# Side-chain swaps in a minibinder against a Flavobacteriales sorting-domain protein

The target was a secretion system C-terminal sorting domain-containing protein from a Flavobacteriales bacterium, and the binder was an 80-residue miniprotein.

Target sequence: MKNFTLILCSLLFSSVAFGQLNITVSFCDESPSAVRMTGPWWGWDPNGGPVAADNGDGSWTFTFDPVPTDRMEYKVVADGVFEDLTNEPCIENQGGYFNRFWETTDPLSNDITFGQCAACATTGTETDLLSGLSIYPNPATDVLMISNDNTVDRVQMVNIFGSVVLDQNLQGTSGKLDISALSPGIYFVTVMSSNQQAVRKITVK

Starting design: SELERQLEKFRRFLRDLEEERGLVIKLEVEDHPEIPNYYVVRVYYRAKSETEWKKRLFQISKDNLERIFDIVRKNVRRKV

Backbone model:
């Protein structure tokens, strides 16, 4: 009988209903005063669904005890504003509707970010600030043009030996580099925007 | 009137955002067809150099309409 009791403790894994579902919501650059969810179970009433607990660190947690037995379709509502998940990569498009789902096979502890799939930018780069970067002409002779959709802070050029031969603050979306003093050869141009950078190979003639 | 002041404030906000980001922005605001005391806000935007419009749709409580400025600023940009 005593050994049977120990075996019963190892069987607790067959009953997921003992746990609880937690969905924790983070907010990027905002501090809501009230966080709720809604969905089909609540008639899509923005005031009809569960209220999240404020964790005190900028995140908010919904708790479901017992764990739901069916998939849950939902959307987070913060201070009366529905999150917009249109075309988010982790959100299934269902006939033009972009709502979250918790599946019964999903983890019981879930972290989400209001209005998006990606975490807030404080831990990494979610926006490519240099995707519109254009450096021309290539080959170049006297002048190199820099163009980008976002502000470029700084531009450096190095030769093939790794020596910095040009270093210029730009602080704009376009700029001109005077390269007339550079010897013909291959150079690497590093373009910096905030904490991001891109490197391009340029031939000077 | 207060409505006229809000509309003028909103038009100035849009002009500033268009200049800041090089965009053309159009807004449509209507009463939500299903949720009482809510608006549906449709934001159409494109870069000045482009012809294709992008669209975002927001559902917002009429009691929190001032949040529309922050929502538009955060979600209407050249690149996602």
């Amino acid at each position: 009988m005593k050994n049977f009791t120990l075996i019963l403790c190892s069987l607790l894994f067959s009953s997921v209903a003992f746990g609880q579902l937690n969905i924790t919501v983070s907010f990027c650059d905002e501090s809501p005063s009230a966080v709720r969810m809604t969905g089909p179970w609540w008639g899509w009433d923005p005031n009809g669904g569960p209220v999240a607990a404020d964790n005190g660190d900028g995140s908010w947690t919904f708790t479901f005890d017992p764990v739901p037995t069916d998939r849950m379709e939902y959307k987070v509502v913060a201070d009366g504003v529905f999150e917009d998940l249109t075309n988010e990569p982790c959100i299934e498009n269902q006939g033009g509707y972009f709502n979250r789902f918790w599946e019964t096979t999903d983890p019981l502890s879930n972290d989400i970010t209001f209005g998006q799939c990606a975490a807030c930018a404080t831990t990494g780069t979610e926006t490519d600030l240099l995707s519109g970067l254009s450096i021309y002409p290539n080959p170049a002779t006297d002048v190199l043009m820099i163009s980008n959709d976002n502000t470029v802070d700084r531009v450096q050029m190095v030769n093939i030996f790794g020596s910095v031969v040009l270093d210029q603050n730009l602080q704009g979306t376009s700029g001109k580099l005077d390269i007339s003093a550079l010897s013909p050869g291959i150079y690497f141009v590093t373009v910096m925007s905030s904490n991001q950078q891109a490197v391009r190979k340029i031939t000077v003639k | 009137s207060e409505l006229e002041r809000q509309l003028e404030k909103f038009r100035r906000f849009l002009r500033d955002l268009e200049e800041e980001r090089g965009l053309v922005i159009k807004l449509e605001v209507e009463d939500h067809p299903e949720i009482p005391n809510y608006y549906v806000v449709r934001v159409y935007y494109r870069a000045k150099s482009e012809t294709e419009w992008k669209k975002r749709l927001f559902q917002i409580s009429k009691d929190n309409l001032e949040r529309i400025f922050d929502i538009v600023r955060k979600n209407v940009r050249r690149k996602v």

All structures and binding effects here were computed, and none was tested by experiment.

The binder's third strand initially lay along a target loop, with Q59 and S61 making backbone hydrogen bonds to target F82 and G80. Binder I35 and Y38 covered target P46 and F82, while I60 and I71 rested against target V81. Salt bridges joined binder R56 to target D84, and binder R67 to target E30 and D79.

## Step 1: N64I

Binder N64, in a loop, only grazed target D79 and G80. The N64I variant was predicted to perform worse than the running best. It could not be placed reliably on the target. Asparagine may have supported the loop's shape, which a branched hydrophobic residue could disturb.

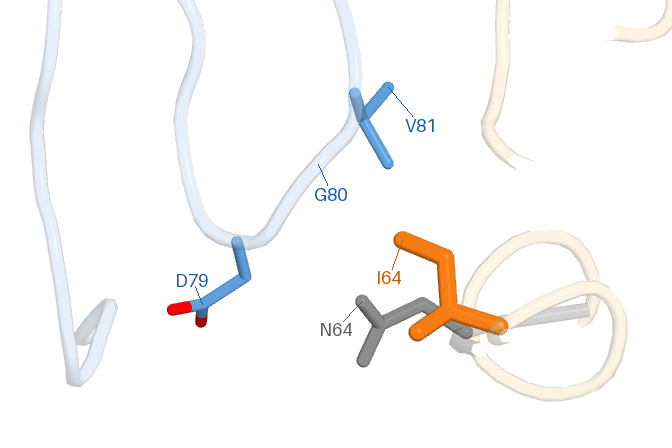
N64I near target D79, G80 and V81, with the old side chain gray, the new one orange and target residues blue. The close-ups each come from a single predicted structure, whose polar contacts are dashed; the text follows the consensus of the predictions, so the two can differ.

## Step 2: R56Y

Binder R56, on the third strand, formed a salt bridge with target D84. Weaker binding was computed for R56Y. No dependable binding mode emerged, plausibly because neutral tyrosine could not replace the charge pairing.

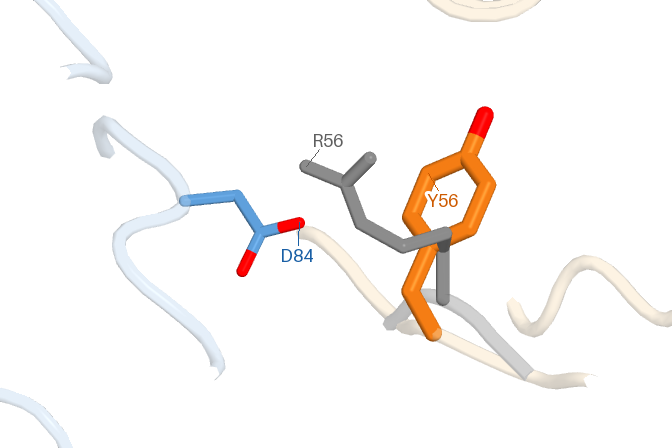
R56Y beside target D84, with the variant laid onto the earlier pose.

## Step 3: L57R

Binder L57, next along that strand, brushed target D84. In predicted binding, L57R far outperformed the running best and was carried forward. The binder repositioned, and R57 hydrogen-bonded to the D84 backbone. Binder R56 gained contact with D84 and a hydrogen bond to the target T86 backbone, and binder I68 reached target V81, although the R67 salt bridge to E30 was lost. A polar side chain probably suited this acidic edge better than leucine, and the new seating may have contributed.

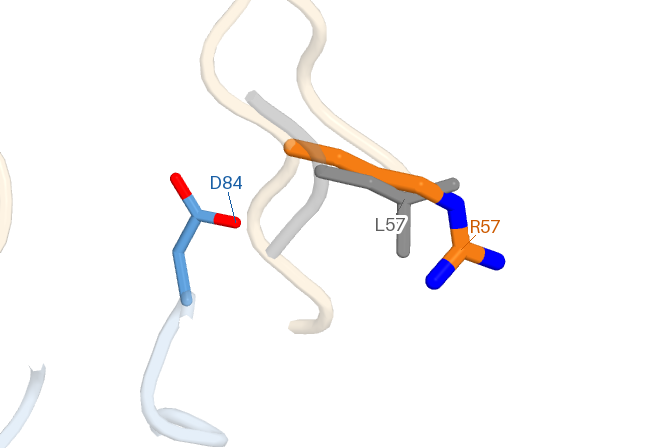
L57R beside target D84, with the old binder laid onto the new pose.

## Step 4: D16K

Binder D16, in the first helix, had no lasting contact with the target. Predicted affinity after D16K stood far below that of the running best. Lysine made no lasting contact either, but the binder moved, losing what R56 and I68 had just gained and restoring the R67 bridge to E30. The contacts did not explain how this charge reversal acted from a distance.

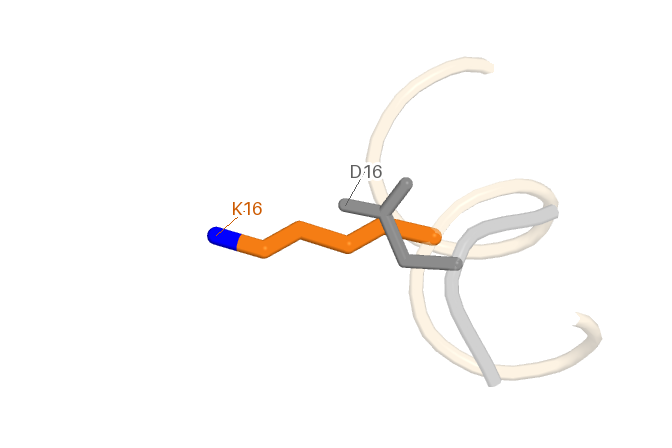
D16K, with the old binder laid onto the new pose and no target residue close enough to draw.

## Step 5: I35T

Binder I35, in a loop, lay against target P46 and F82. The model estimated that I35T greatly diminished binding, and it found no convincing placement. Smaller, more polar threonine presumably covered those nonpolar rings poorly.

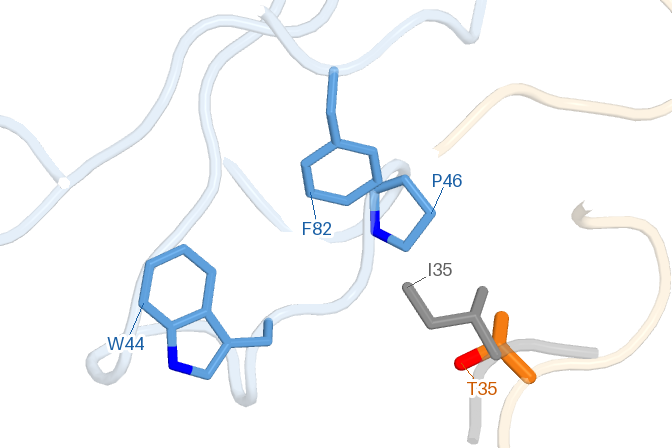
I35T near target W44, P46 and F82, with the variant laid onto the earlier pose.

## Step 6: S61L

Binder S61, on the third strand, sat against target G80 and shared a backbone hydrogen bond with it. S61L was expected to impair binding severely. The complex became uncertain, perhaps because leucine crowded a place where the backbones approached closely.

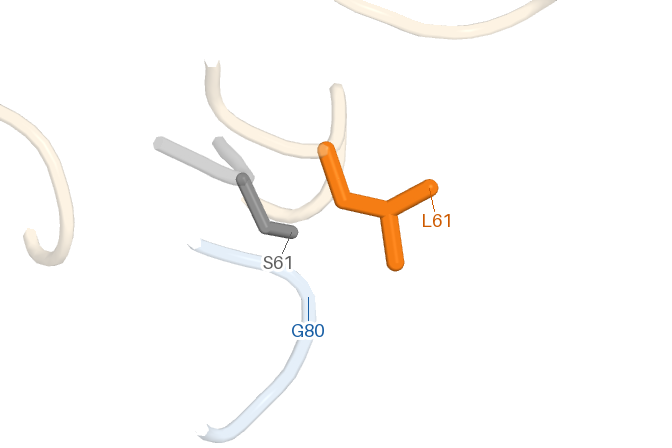
S61L beside target G80.

## Step 7: I68Q

Binder I68, in the second helix, leaned on target V81. The I68Q variant was predicted to perform better than the running best and replaced it. Glutamine still touched V81 and added a hydrogen bond to the target D79 backbone, suggesting that this site rewarded a slender side chain with a polar tip.

Binder R67 and K74 gained hydrogen bonds to the backbones of target E30 and D29, respectively, and binder K79 met target G115. Meanwhile binder S61 lost its hold on G80, and binder I71 left D79.

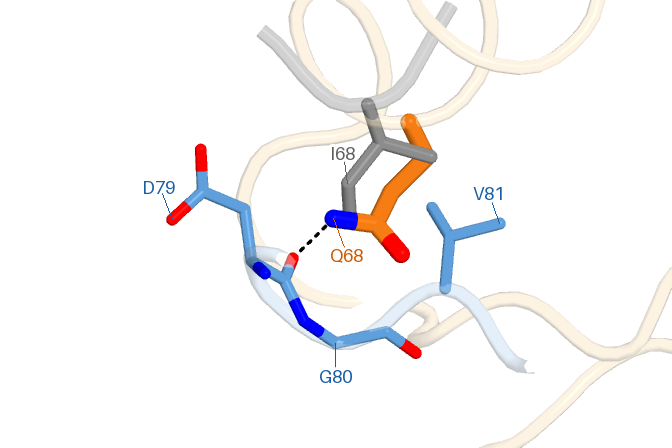
I68Q beside target D79, G80 and V81.

## Step 8: K74R

Binder K74, in the second helix, touched target D29 and hydrogen-bonded to its backbone. Essentially unaltered binding was computed for K74R, so lysine stayed. Arginine made the same contacts, and either long, basic side chain apparently served.

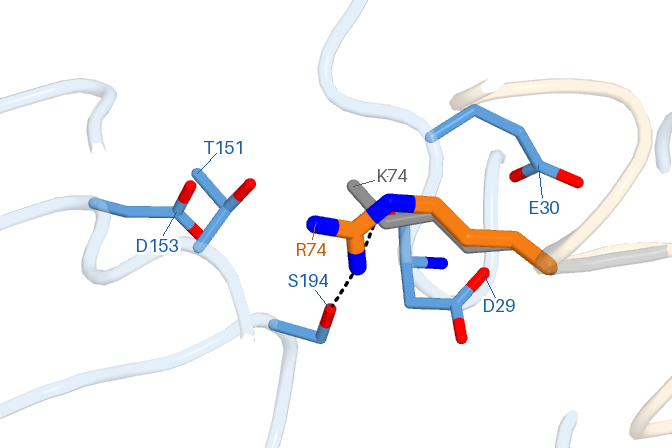
K74R with target D29, E30, T151, D153 and S194, the old binder laid onto the new pose.

## Step 9: R78A

Binder R78, farther along that helix, touched target C28, formed salt bridges with D29 and E30, and hydrogen-bonded to Q116. In modeled binding, R78A underperformed the running best. Alanine kept none of these contacts, and a new salt bridge from binder K79 to target E88 apparently could not compensate.

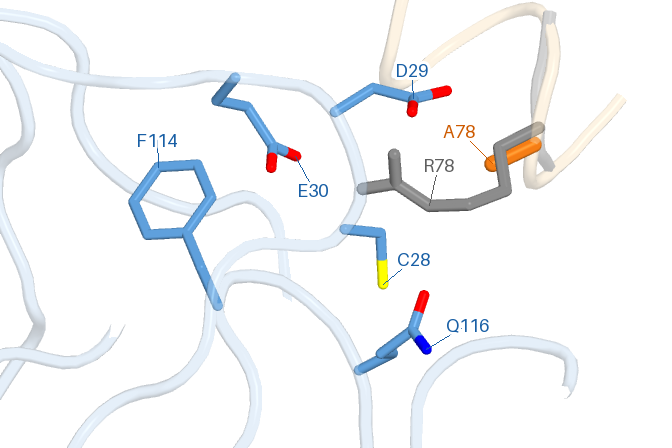
R78A near target C28, D29, E30, F114 and Q116.

## Step 10: Q59A

Binder Q59, on the third strand, lay against target F82 and paired with its backbone. Predicted affinity after Q59A stood about level with that of the running best, which was retained. Alanine preserved both interactions, implying that this position contributed mainly through its backbone.

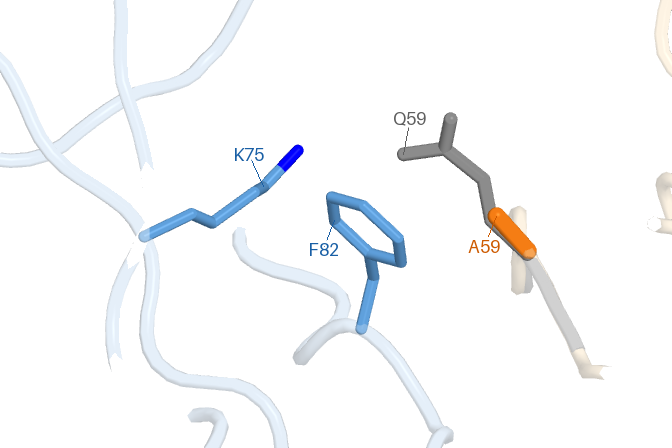
Q59A near target K75 and F82.

## Step 11: F58I

Binder F58, on the same strand, rested against target D84. The model estimated that F58I left binding roughly unchanged, and the swap was not kept. Isoleucine only skimmed target V81, F82 and D84, while binder K79 exchanged its G115 contact for a salt bridge with E88. The aromatic ring seemed dispensable.

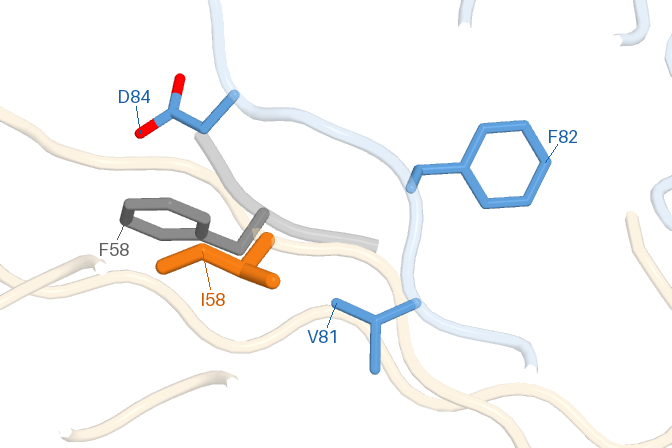
F58I near target V81, F82 and D84.

## Step 12: R78S

This swap returned to binder R78 and its contacts with target C28, D29, E30 and Q116. R78S was expected to impair binding. Serine scarcely reached Q116, although binder I71 gained contact with target D79 and binder K79 bridged to E88. Like alanine, it probably lacked the length and charge to engage the acidic pair.

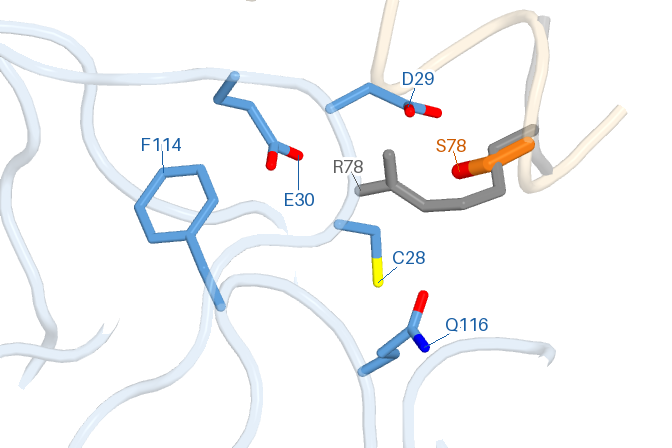
R78S near target C28, D29, E30, F114 and Q116.

## Step 13: Q68V

Binder Q68 touched target V81 and hydrogen-bonded to the D79 backbone. The Q68V variant was predicted to perform far worse than the running best, and its placement was unreliable. Valine could not supply that hydrogen bond and, being shorter than the original isoleucine, may also have struggled to reach V81.

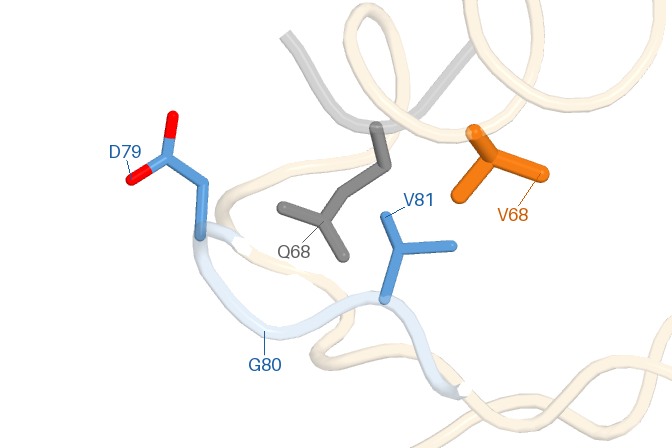
Q68V near target D79, G80 and V81, with the variant laid onto the earlier pose.

## Step 14: Y38G

Binder Y38, on the second strand, nestled against target P46, G80 and F82 and hydrogen-bonded to the G80 backbone. Much weaker binding was computed for Y38G. Glycine lost these contacts, and binder R67 lost its bond to the E30 backbone, while binder I71 picked up target A78, D79 and F114. Removing the ring probably uncovered the nonpolar patch and may have loosened the strand.

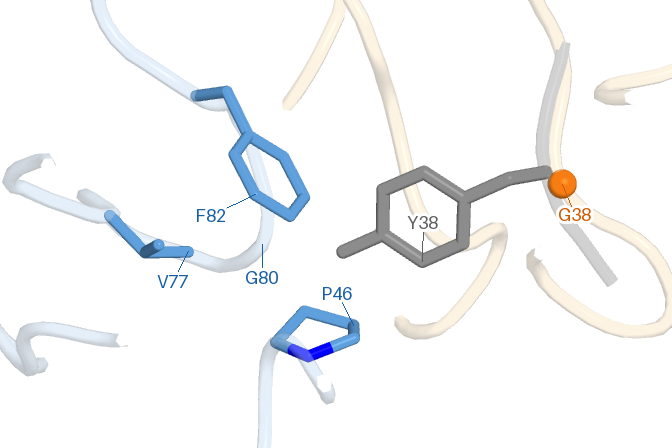
Y38G near target P46, V77, G80 and F82.

## Step 15: Q68Y

This swap again replaced binder Q68, the partner of target D79 and V81. In predicted binding, Q68Y fell far short of the running best. No trustworthy arrangement was found. Tyrosine could donate a hydrogen bond, but its rigid ring was probably too bulky for a space that had accepted isoleucine and glutamine.

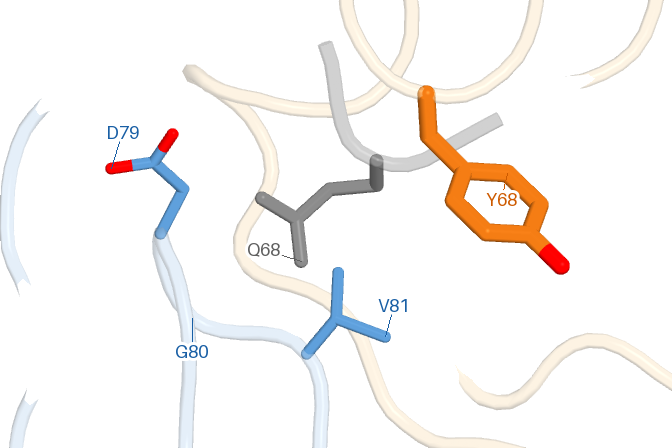
Q68Y near target D79, G80 and V81.

## Step 16: R57Q

By this stage, binder R57 lay near the like charge of target K75. Predicted affinity after R57Q stood about level with that of the running best, so arginine remained. Glutamine made only glancing contact with target D84. Positive charge therefore seemed unnecessary here, and the earlier gain may have owed more to replacing leucine with a polar residue.

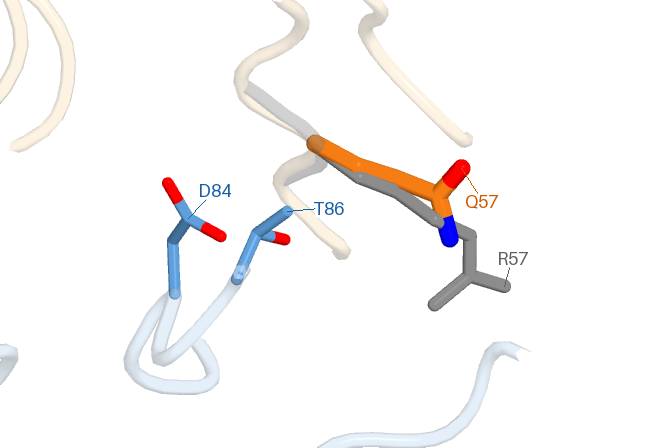
R57Q near target D84 and T86.

## What the target asked of a binder

The overall best design carried L57R and I68Q. It was predicted to bind far better than the starting design, with a confidently modeled interface.

Final design: SELERQLEKFRRFLRDLEEERGLVIKLEVEDHPEIPNYYVVRVYYRAKSETEWKKRRFQISKDNLERQFDIVRKNVRRKV

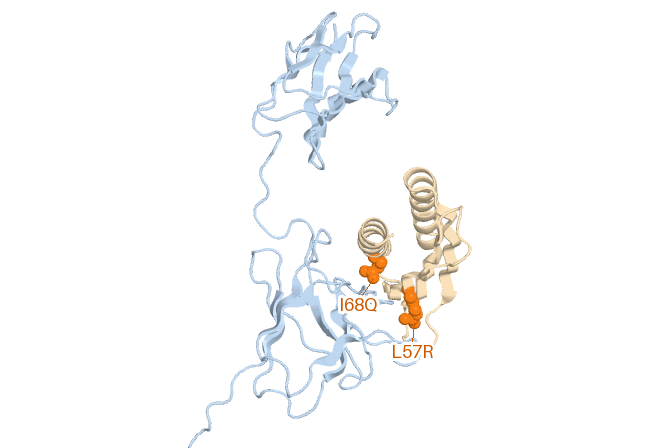
The final complex, with the target pale blue, the binder pale orange and side chains that differ from the start as orange spheres.

The predictions favored nonpolar cover over target P46 and F82, supplied by binder I35 and Y38. They favored long, basic side chains at the acidic loops, with R56 facing target D84 and R78 facing D29 and E30. At binder position 68 they preferred glutamine, which both touched target V81 and bonded to the D79 backbone.

Other binder positions were more permissive: 57 accepted arginine or glutamine, 58 phenylalanine or isoleucine, 59 glutamine or alanine, and 74 lysine or arginine.

The predictions argued against shrinking I35, Y38 or R78, neutralizing R56, or placing valine or tyrosine at 68. They also disfavored leucine at 61, isoleucine at 64 and lysine at 16, even though that last position lay outside the interface.